Interviewer: The binder covers a mostly helical patch of shikimate kinase from Pseudomonadota. These are the starting sequences.

Target: MLESNNIILIGPMGAGKTTIGKQLAKKLSKQFYDSDYEIEQHTGADIPLIFELEGEEGFRKRETQVLSELVSLKNIVLSTGGGAVMEPDNRKMLADNGIIIYLKSTAEKLFSRTTGDKRRPLLQTDDRLSKIKKILEEREHVYISLANEIIDTQELSIKQITQRIIELIK

Binder, an 85-residue minibinder: MRRRRRRRRRYEFSAEPKEAFLEKALENFAEDSESGGIEEKLRELKRLRDILEKYRKKNKGNKEYSEAFEKVIKQVDEIIKQFEQ

In silico complex, binder last:
């Protein structure tokens, strides 16, 4: 039984976690948090700068710190970074502190949604679609294993996804 | 607060000042470490300067943010000058 009343959204960048998370929080009278945003507020630096100065390792360390603080809250909707689930300590914290919902999309849809997004350092490569496919191959089994519920977002509006989540967590 | 006033949240993290994050980065680049000699350290400091300048230019419209970068760039320049003497 999850005493916190937290809902945790996982999935790769472009999956709609922030947009859906805000809608969900509004409908359920919960506070919305985005862990990437909170990392930026903590440091005063955007994520590309954190990667430039501290590397991916430094970013992941800050991510774990921020997640540990966020999961201690009650009655929130939490949007997580796409790579957060790859750290075992993060998986345990998330699993122990909320209902985890994987927002599933195809690589092609993620590619179209992230075109021109320079805030995602791991997607700044010459072959972005191939990188997205590789990320999904590497991570999707972790998303599936961790999630309490999986929502295929491909054919659904944000309103429909939000309503489906509400029905699933009753 | 916000500029308006700061946004109200049920929880606020202990944020570091923008300058503190950048000064820590400089400290890490400038530390006498297991890395190579003076030339390698100087190269790393010049790389740091280039990164900071890039972000300072990107944020010219945000005075507070730009001033934090400018302050740390001046510190970097002073250290580079000492190594080049």

What is that surface like?

Designer: The target's L49, I50 and L53 form a hydrophobic patch beside acidic E52 and E54. Next to it, Q41 to T43 lead into a loop, G44 to D46. Three binder helices contact this region. Every structure and binding outcome here is computed, not measured.

Interviewer: The first round replaces F with Y at binder position 21.

Designer: Predicted binding is essentially unchanged, so F21 stays. This helix 1 ring nestles among the target's T43, A45, L49, I50, L53, E54 and R62. Tyrosine adds a hydrogen bond to E54 but loses I50 and R62, apparently an even trade.

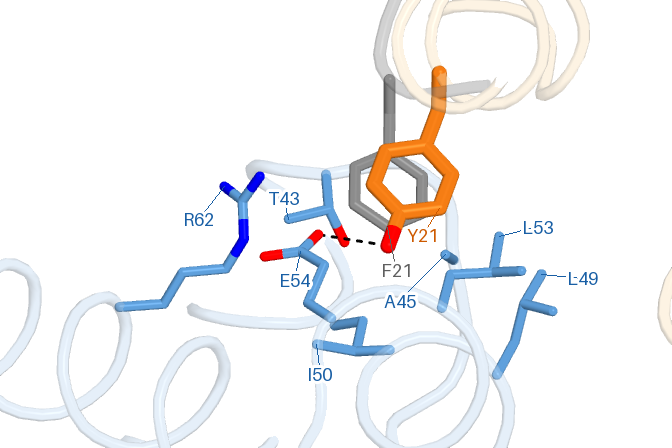
F to Y at 21 near the target's L49, L53 and E54, with old side chains gray, new ones orange and target residues blue. Dashes in these pictures mark polar contacts in a single prediction; a bond that most other predictions lack is treated as absent in the text.

Interviewer: What about P to N at 17 with K to R at 54?

Designer: Computed binding goes up, and both enter the working design. On helix 1, proline only grazed the target's T43; asparagine lies against H42 and T43 and hydrogen-bonds to the Q41 backbone. On helix 2, arginine keeps lysine's salt bridge to E52. The binder shifts, its K18 gaining hydrogen bonds to the T43 and G44 backbone while its E16 loses H42 and R62. Neither replacement can be credited alone.

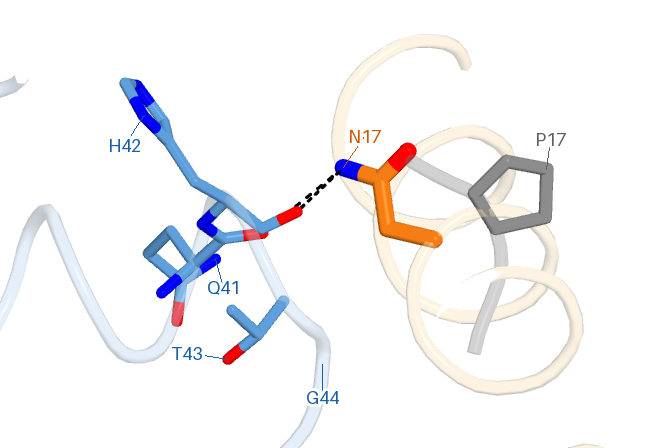
P to N at 17 beside the target's Q41 to G44.

Interviewer: Next, R to M at 54 and Y to W at 55?

Designer: The predicted effect is strongly negative. Uncharged methionine gives up the E52 salt bridge, and the binder moves. Tryptophan retains tyrosine's contact with the target's L49 and hydrogen bond to E52, and adds P48. The lost charge may matter, though so may the larger ring.

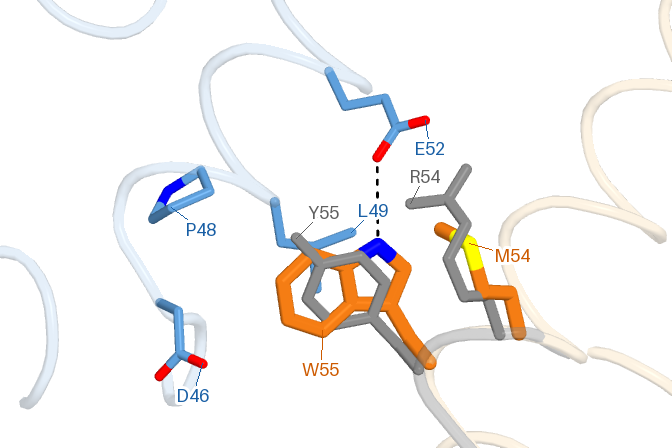
R to M at 54 and Y to W at 55 near the target's P48, L49 and E52.

Interviewer: And L to A at 22 with Y to H at 55?

Designer: Computed binding drops sharply, with no reliable placement of the binder. L22, on helix 1, only brushed the target's L49 and L53, while Y55 engaged L49 and E52. Both side chains shrink, and this pair cannot show which matters.

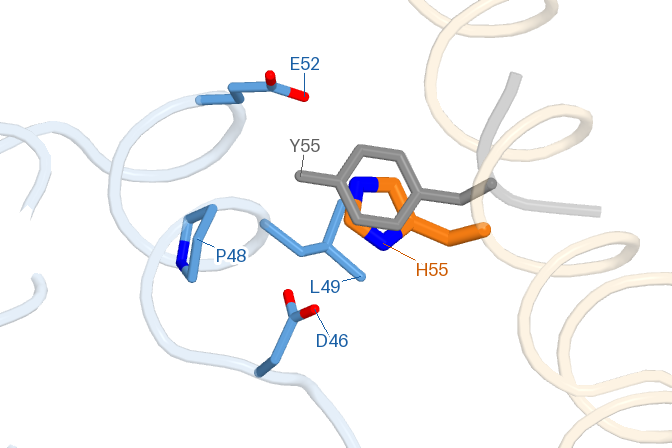
Y to H at 55 near the target's L49 and E52.

Interviewer: R to E at 54, on its own?

Designer: Predicted binding is reduced. The salt bridge disappears, and glutamate finds no lasting partner, probably repelled by the target's E52. The binder shifts, and its N17 loses Q41 and H42.

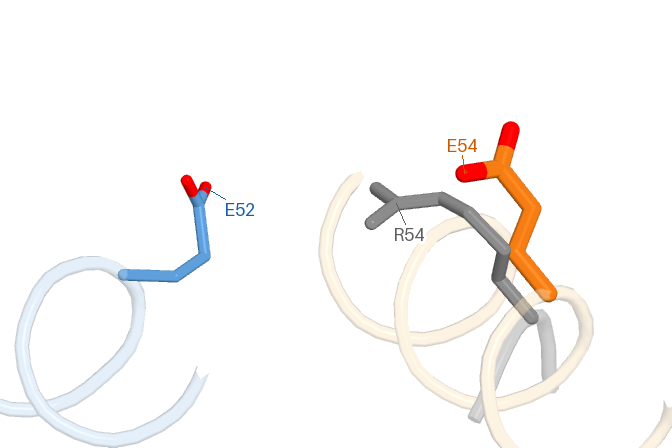
R to E at 54 beside the target's E52.

Interviewer: How about F to Q at 29 and I to R at 51?

Designer: The effect is predicted to be very negative, leaving the binder's position uncertain. F29 on helix 1 and I51 on helix 2 both rested on the target's L53, with I51 also against E52. Polar replacements presumably cover that leucine poorly.

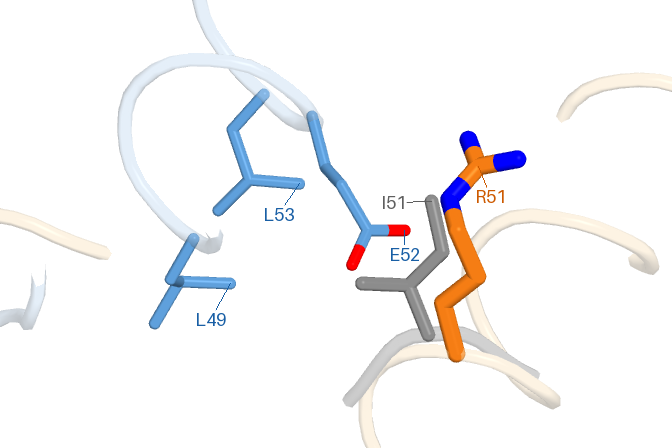
I to R at 51, overlaid on the earlier pose, near the target's E52 and L53.

Interviewer: R to K at 54 with Y to I at 55?

Designer: Computed binding falls steeply, and no dependable arrangement emerges. Lysine reached the target's E52 in the starting design, so suspicion falls on isoleucine, which lacks tyrosine's ring and cannot make its hydrogen bond to E52.

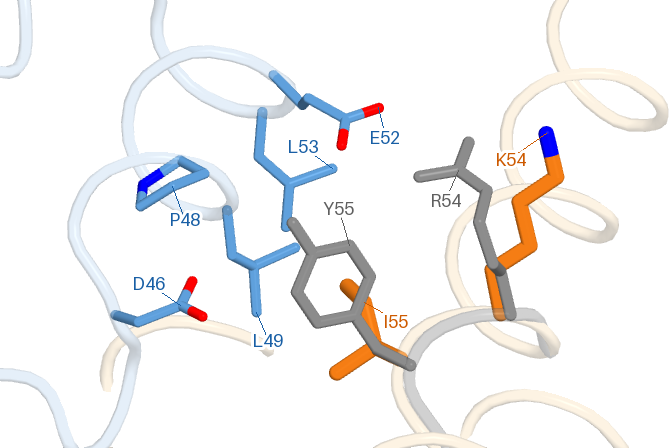
R to K at 54 and Y to I at 55, overlaid on the earlier pose, near the target's L49 and E52.

Interviewer: What does S to L at 14 do?

Designer: Predicted binding is improved, and L14 joins the working design. Serine, on helix 1, hardly reached the target's Q41 and G44. Leucine settles against Q41, probably covering the nonpolar stem of that polar side chain.

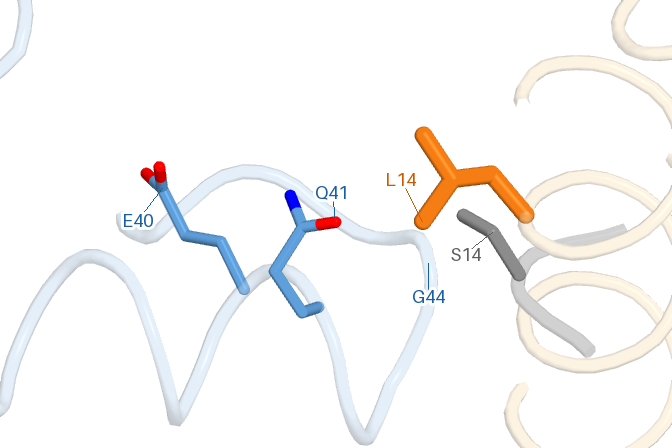
S to L at 14 near the target's E40, Q41 and G44.

Interviewer: Then F to L at 13 and I to P at 51?

Designer: Computed binding goes far down, without a trustworthy pose. F13, on helix 1, only skimmed the target's Q41, whereas I51 lay against E52 and L53. Proline tends to break helices, making it the likelier cause.

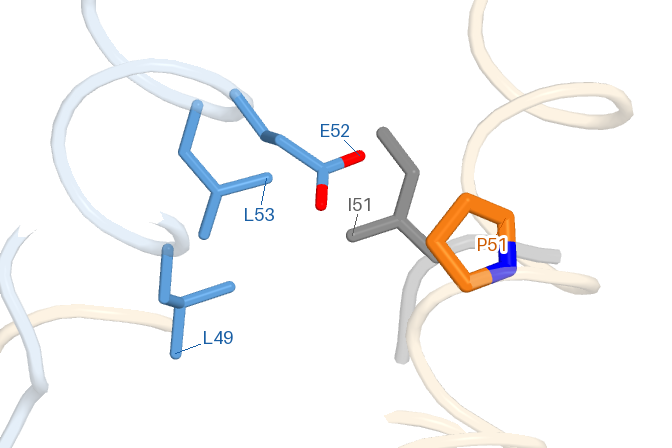
I to P at 51, overlaid on the earlier pose, near the target's E52 and L53.

Interviewer: L to I at 48 with Y to H at 55?

Designer: The predicted effect is about neutral, so neither is kept. Either residue at 48, on helix 2, just brushes the target's L53. Histidine, also a ring that can hydrogen-bond, preserves tyrosine's contacts with L49 and E52. That points toward alanine at 22 in the earlier pairing, although the working design has changed since.

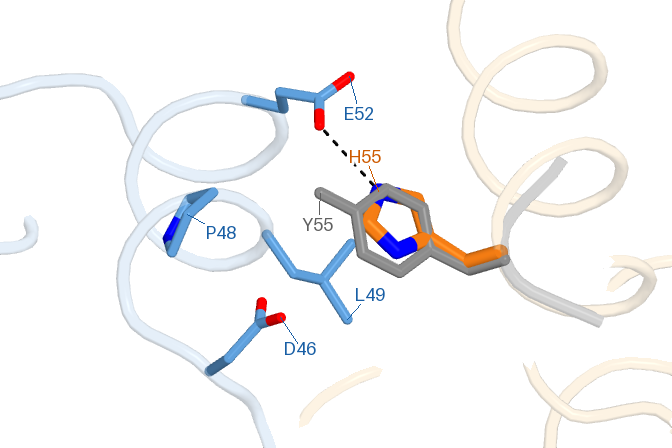
Y to H at 55 beside the target's P48, L49 and E52.

Interviewer: Y to H at 55 again, with E to N at 70?

Designer: Predicted binding is greatly reduced. Histidine holds the target's L49 and E52 and adds P48, but the binder shifts: its N17 loses Q41 to T43, while its E16 regains H42 and R62. The previous round implicates position 70, on helix 3, yet neither residue there steadily touches the target, so its contacts offer no explanation.

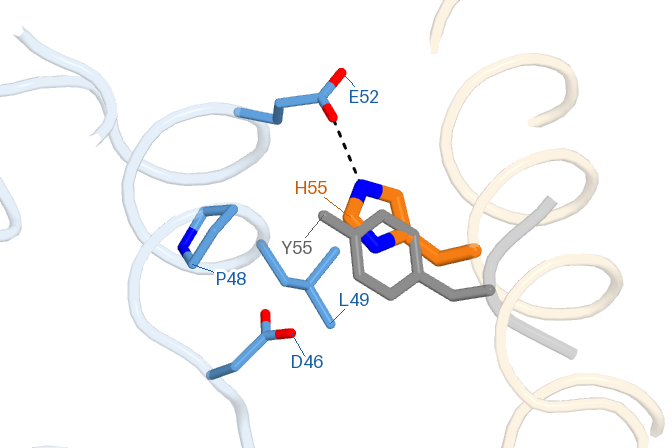
Y to H at 55 with the target's D46, P48, L49 and E52.

Interviewer: F to W at 69?

Designer: Computed binding plunges, and the binder cannot be placed with confidence. F69 reached from helix 3 to the target's L49. Tryptophan is also aromatic, but may be too bulky there.

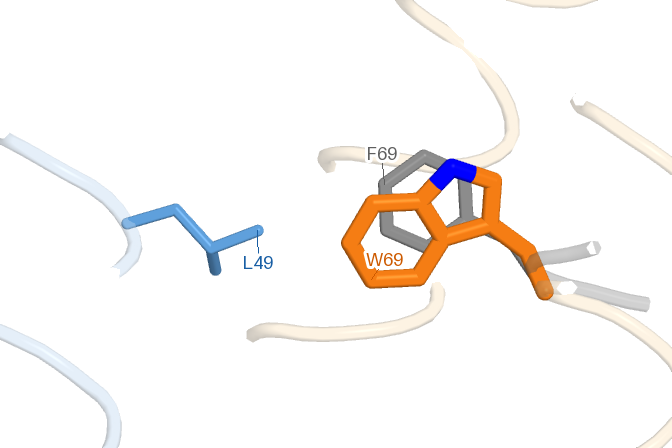
F to W at 69 beside the target's L49.

Interviewer: What of L to Y at 22 and F to N at 69?

Designer: The predicted effect is heavily negative. Tyrosine contacts the target's G44 and L49 and hydrogen-bonds to the G44 backbone, but asparagine abandons L49. The binder shifts, its L14 and N17 both losing Q41. New contacts evidently need not compensate for displaced ones.

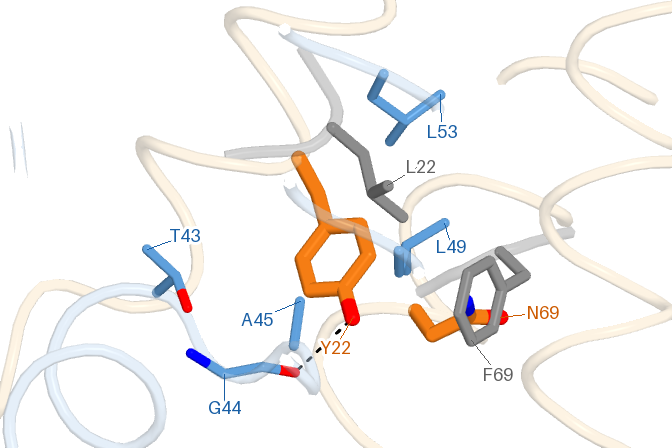
L to Y at 22 and F to N at 69 near the target's G44 and L49.

Interviewer: K to L at 18 with Y to H at 55?

Designer: Computed binding goes up, and the working design takes both. Leucine, on helix 1, keeps the backbone hydrogen bond with the target's T43, loses lysine's bond to G44, and covers both G44 and A45. The binder's Y65 now hydrogen-bonds to G44 instead. Histidine retains L49 and E52. Nonpolar cover of the loop plausibly helps, though leucine is not tested alone.

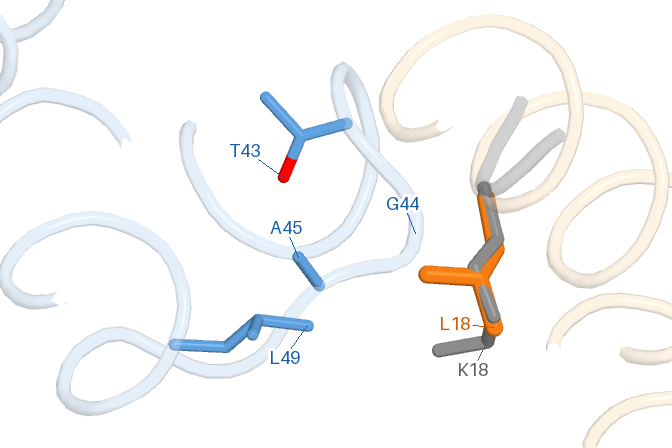
K to L at 18 near the target's T43, G44 and A45.

Interviewer: And L to F at 18?

Designer: Predicted binding is reduced, so leucine stays. Phenylalanine keeps the target's T43, G44 and A45 and also reaches L49. The contacts do not explain the decline; crowding is one possibility.

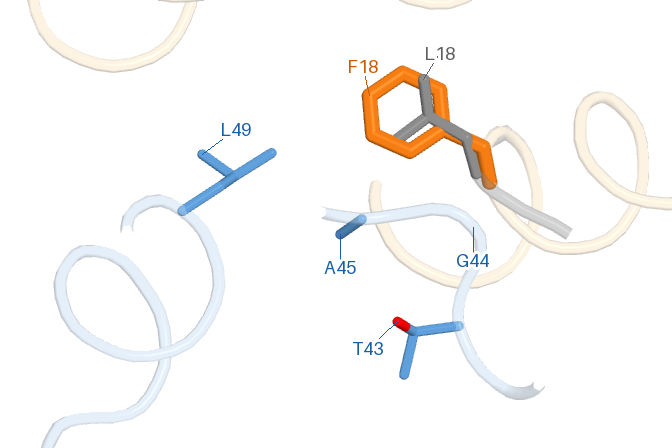
L to F at 18 near the target's G44, A45 and L49.

Interviewer: Y to S at 65 with F to V at 69?

Designer: Computed binding goes down substantially. These helix 3 rings held the target's G44 and L49, respectively, and the shorter replacements appear unable to reach. The binder's F21 also loses L49, and its H55 loses the E52 hydrogen bond.

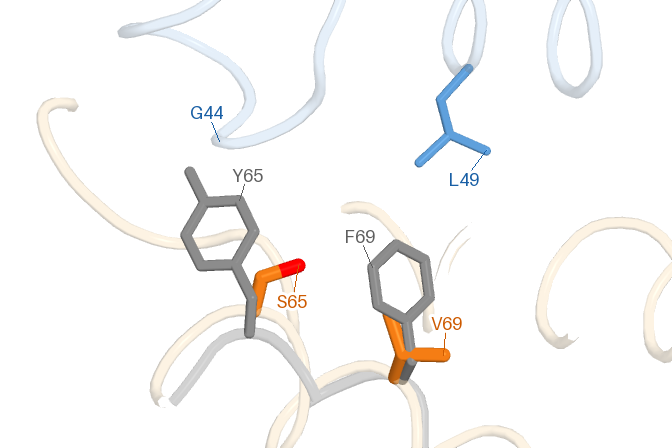
Y to S at 65 and F to V at 69 near the target's G44 and L49.

Interviewer: Which design comes out best?

Designer: The one carrying L14, N17, L18, R54 and H55. Its modelled interface is confident, and predicted binding is greatly improved over the start.

Final sequence: MRRRRRRRRRYEFLAENLEAFLEKALENFAEDSESGGIEEKLRELKRLRDILERHRKKNKGNKEYSEAFEKVIKQVDEIIKQFEQ

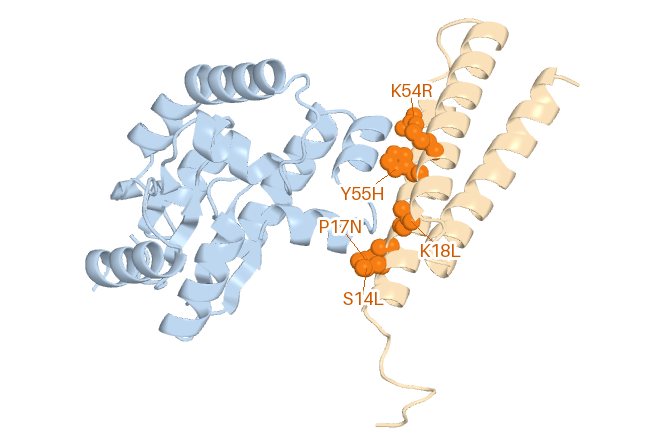
The final complex, target pale blue and binder pale orange, with side chains that differ from the start as orange spheres.

Interviewer: So what does this target want from a binder?

Designer: The predictions favor hydrophobic cover of its L49 and L53, supplied by the binder's F21, A25, I51 and F69. Along the target's Q41 to A45, they favor leucines at 14 and 18, with N17 and Y65 hydrogen-bonding to the backbone. The target's E52 suits a positive charge at 54 and a hydrogen-bonding ring, histidine or tyrosine, at 55, while its D46 pairs with the binder's K58.

They disfavor an acid at 54 and extra bulk at 18 or 69. Less certainly, because these replacements come in pairs, they argue against shrinking 22, 65 or 69, polar residues at 29 or 51, proline at 51, and losing the ring at 55.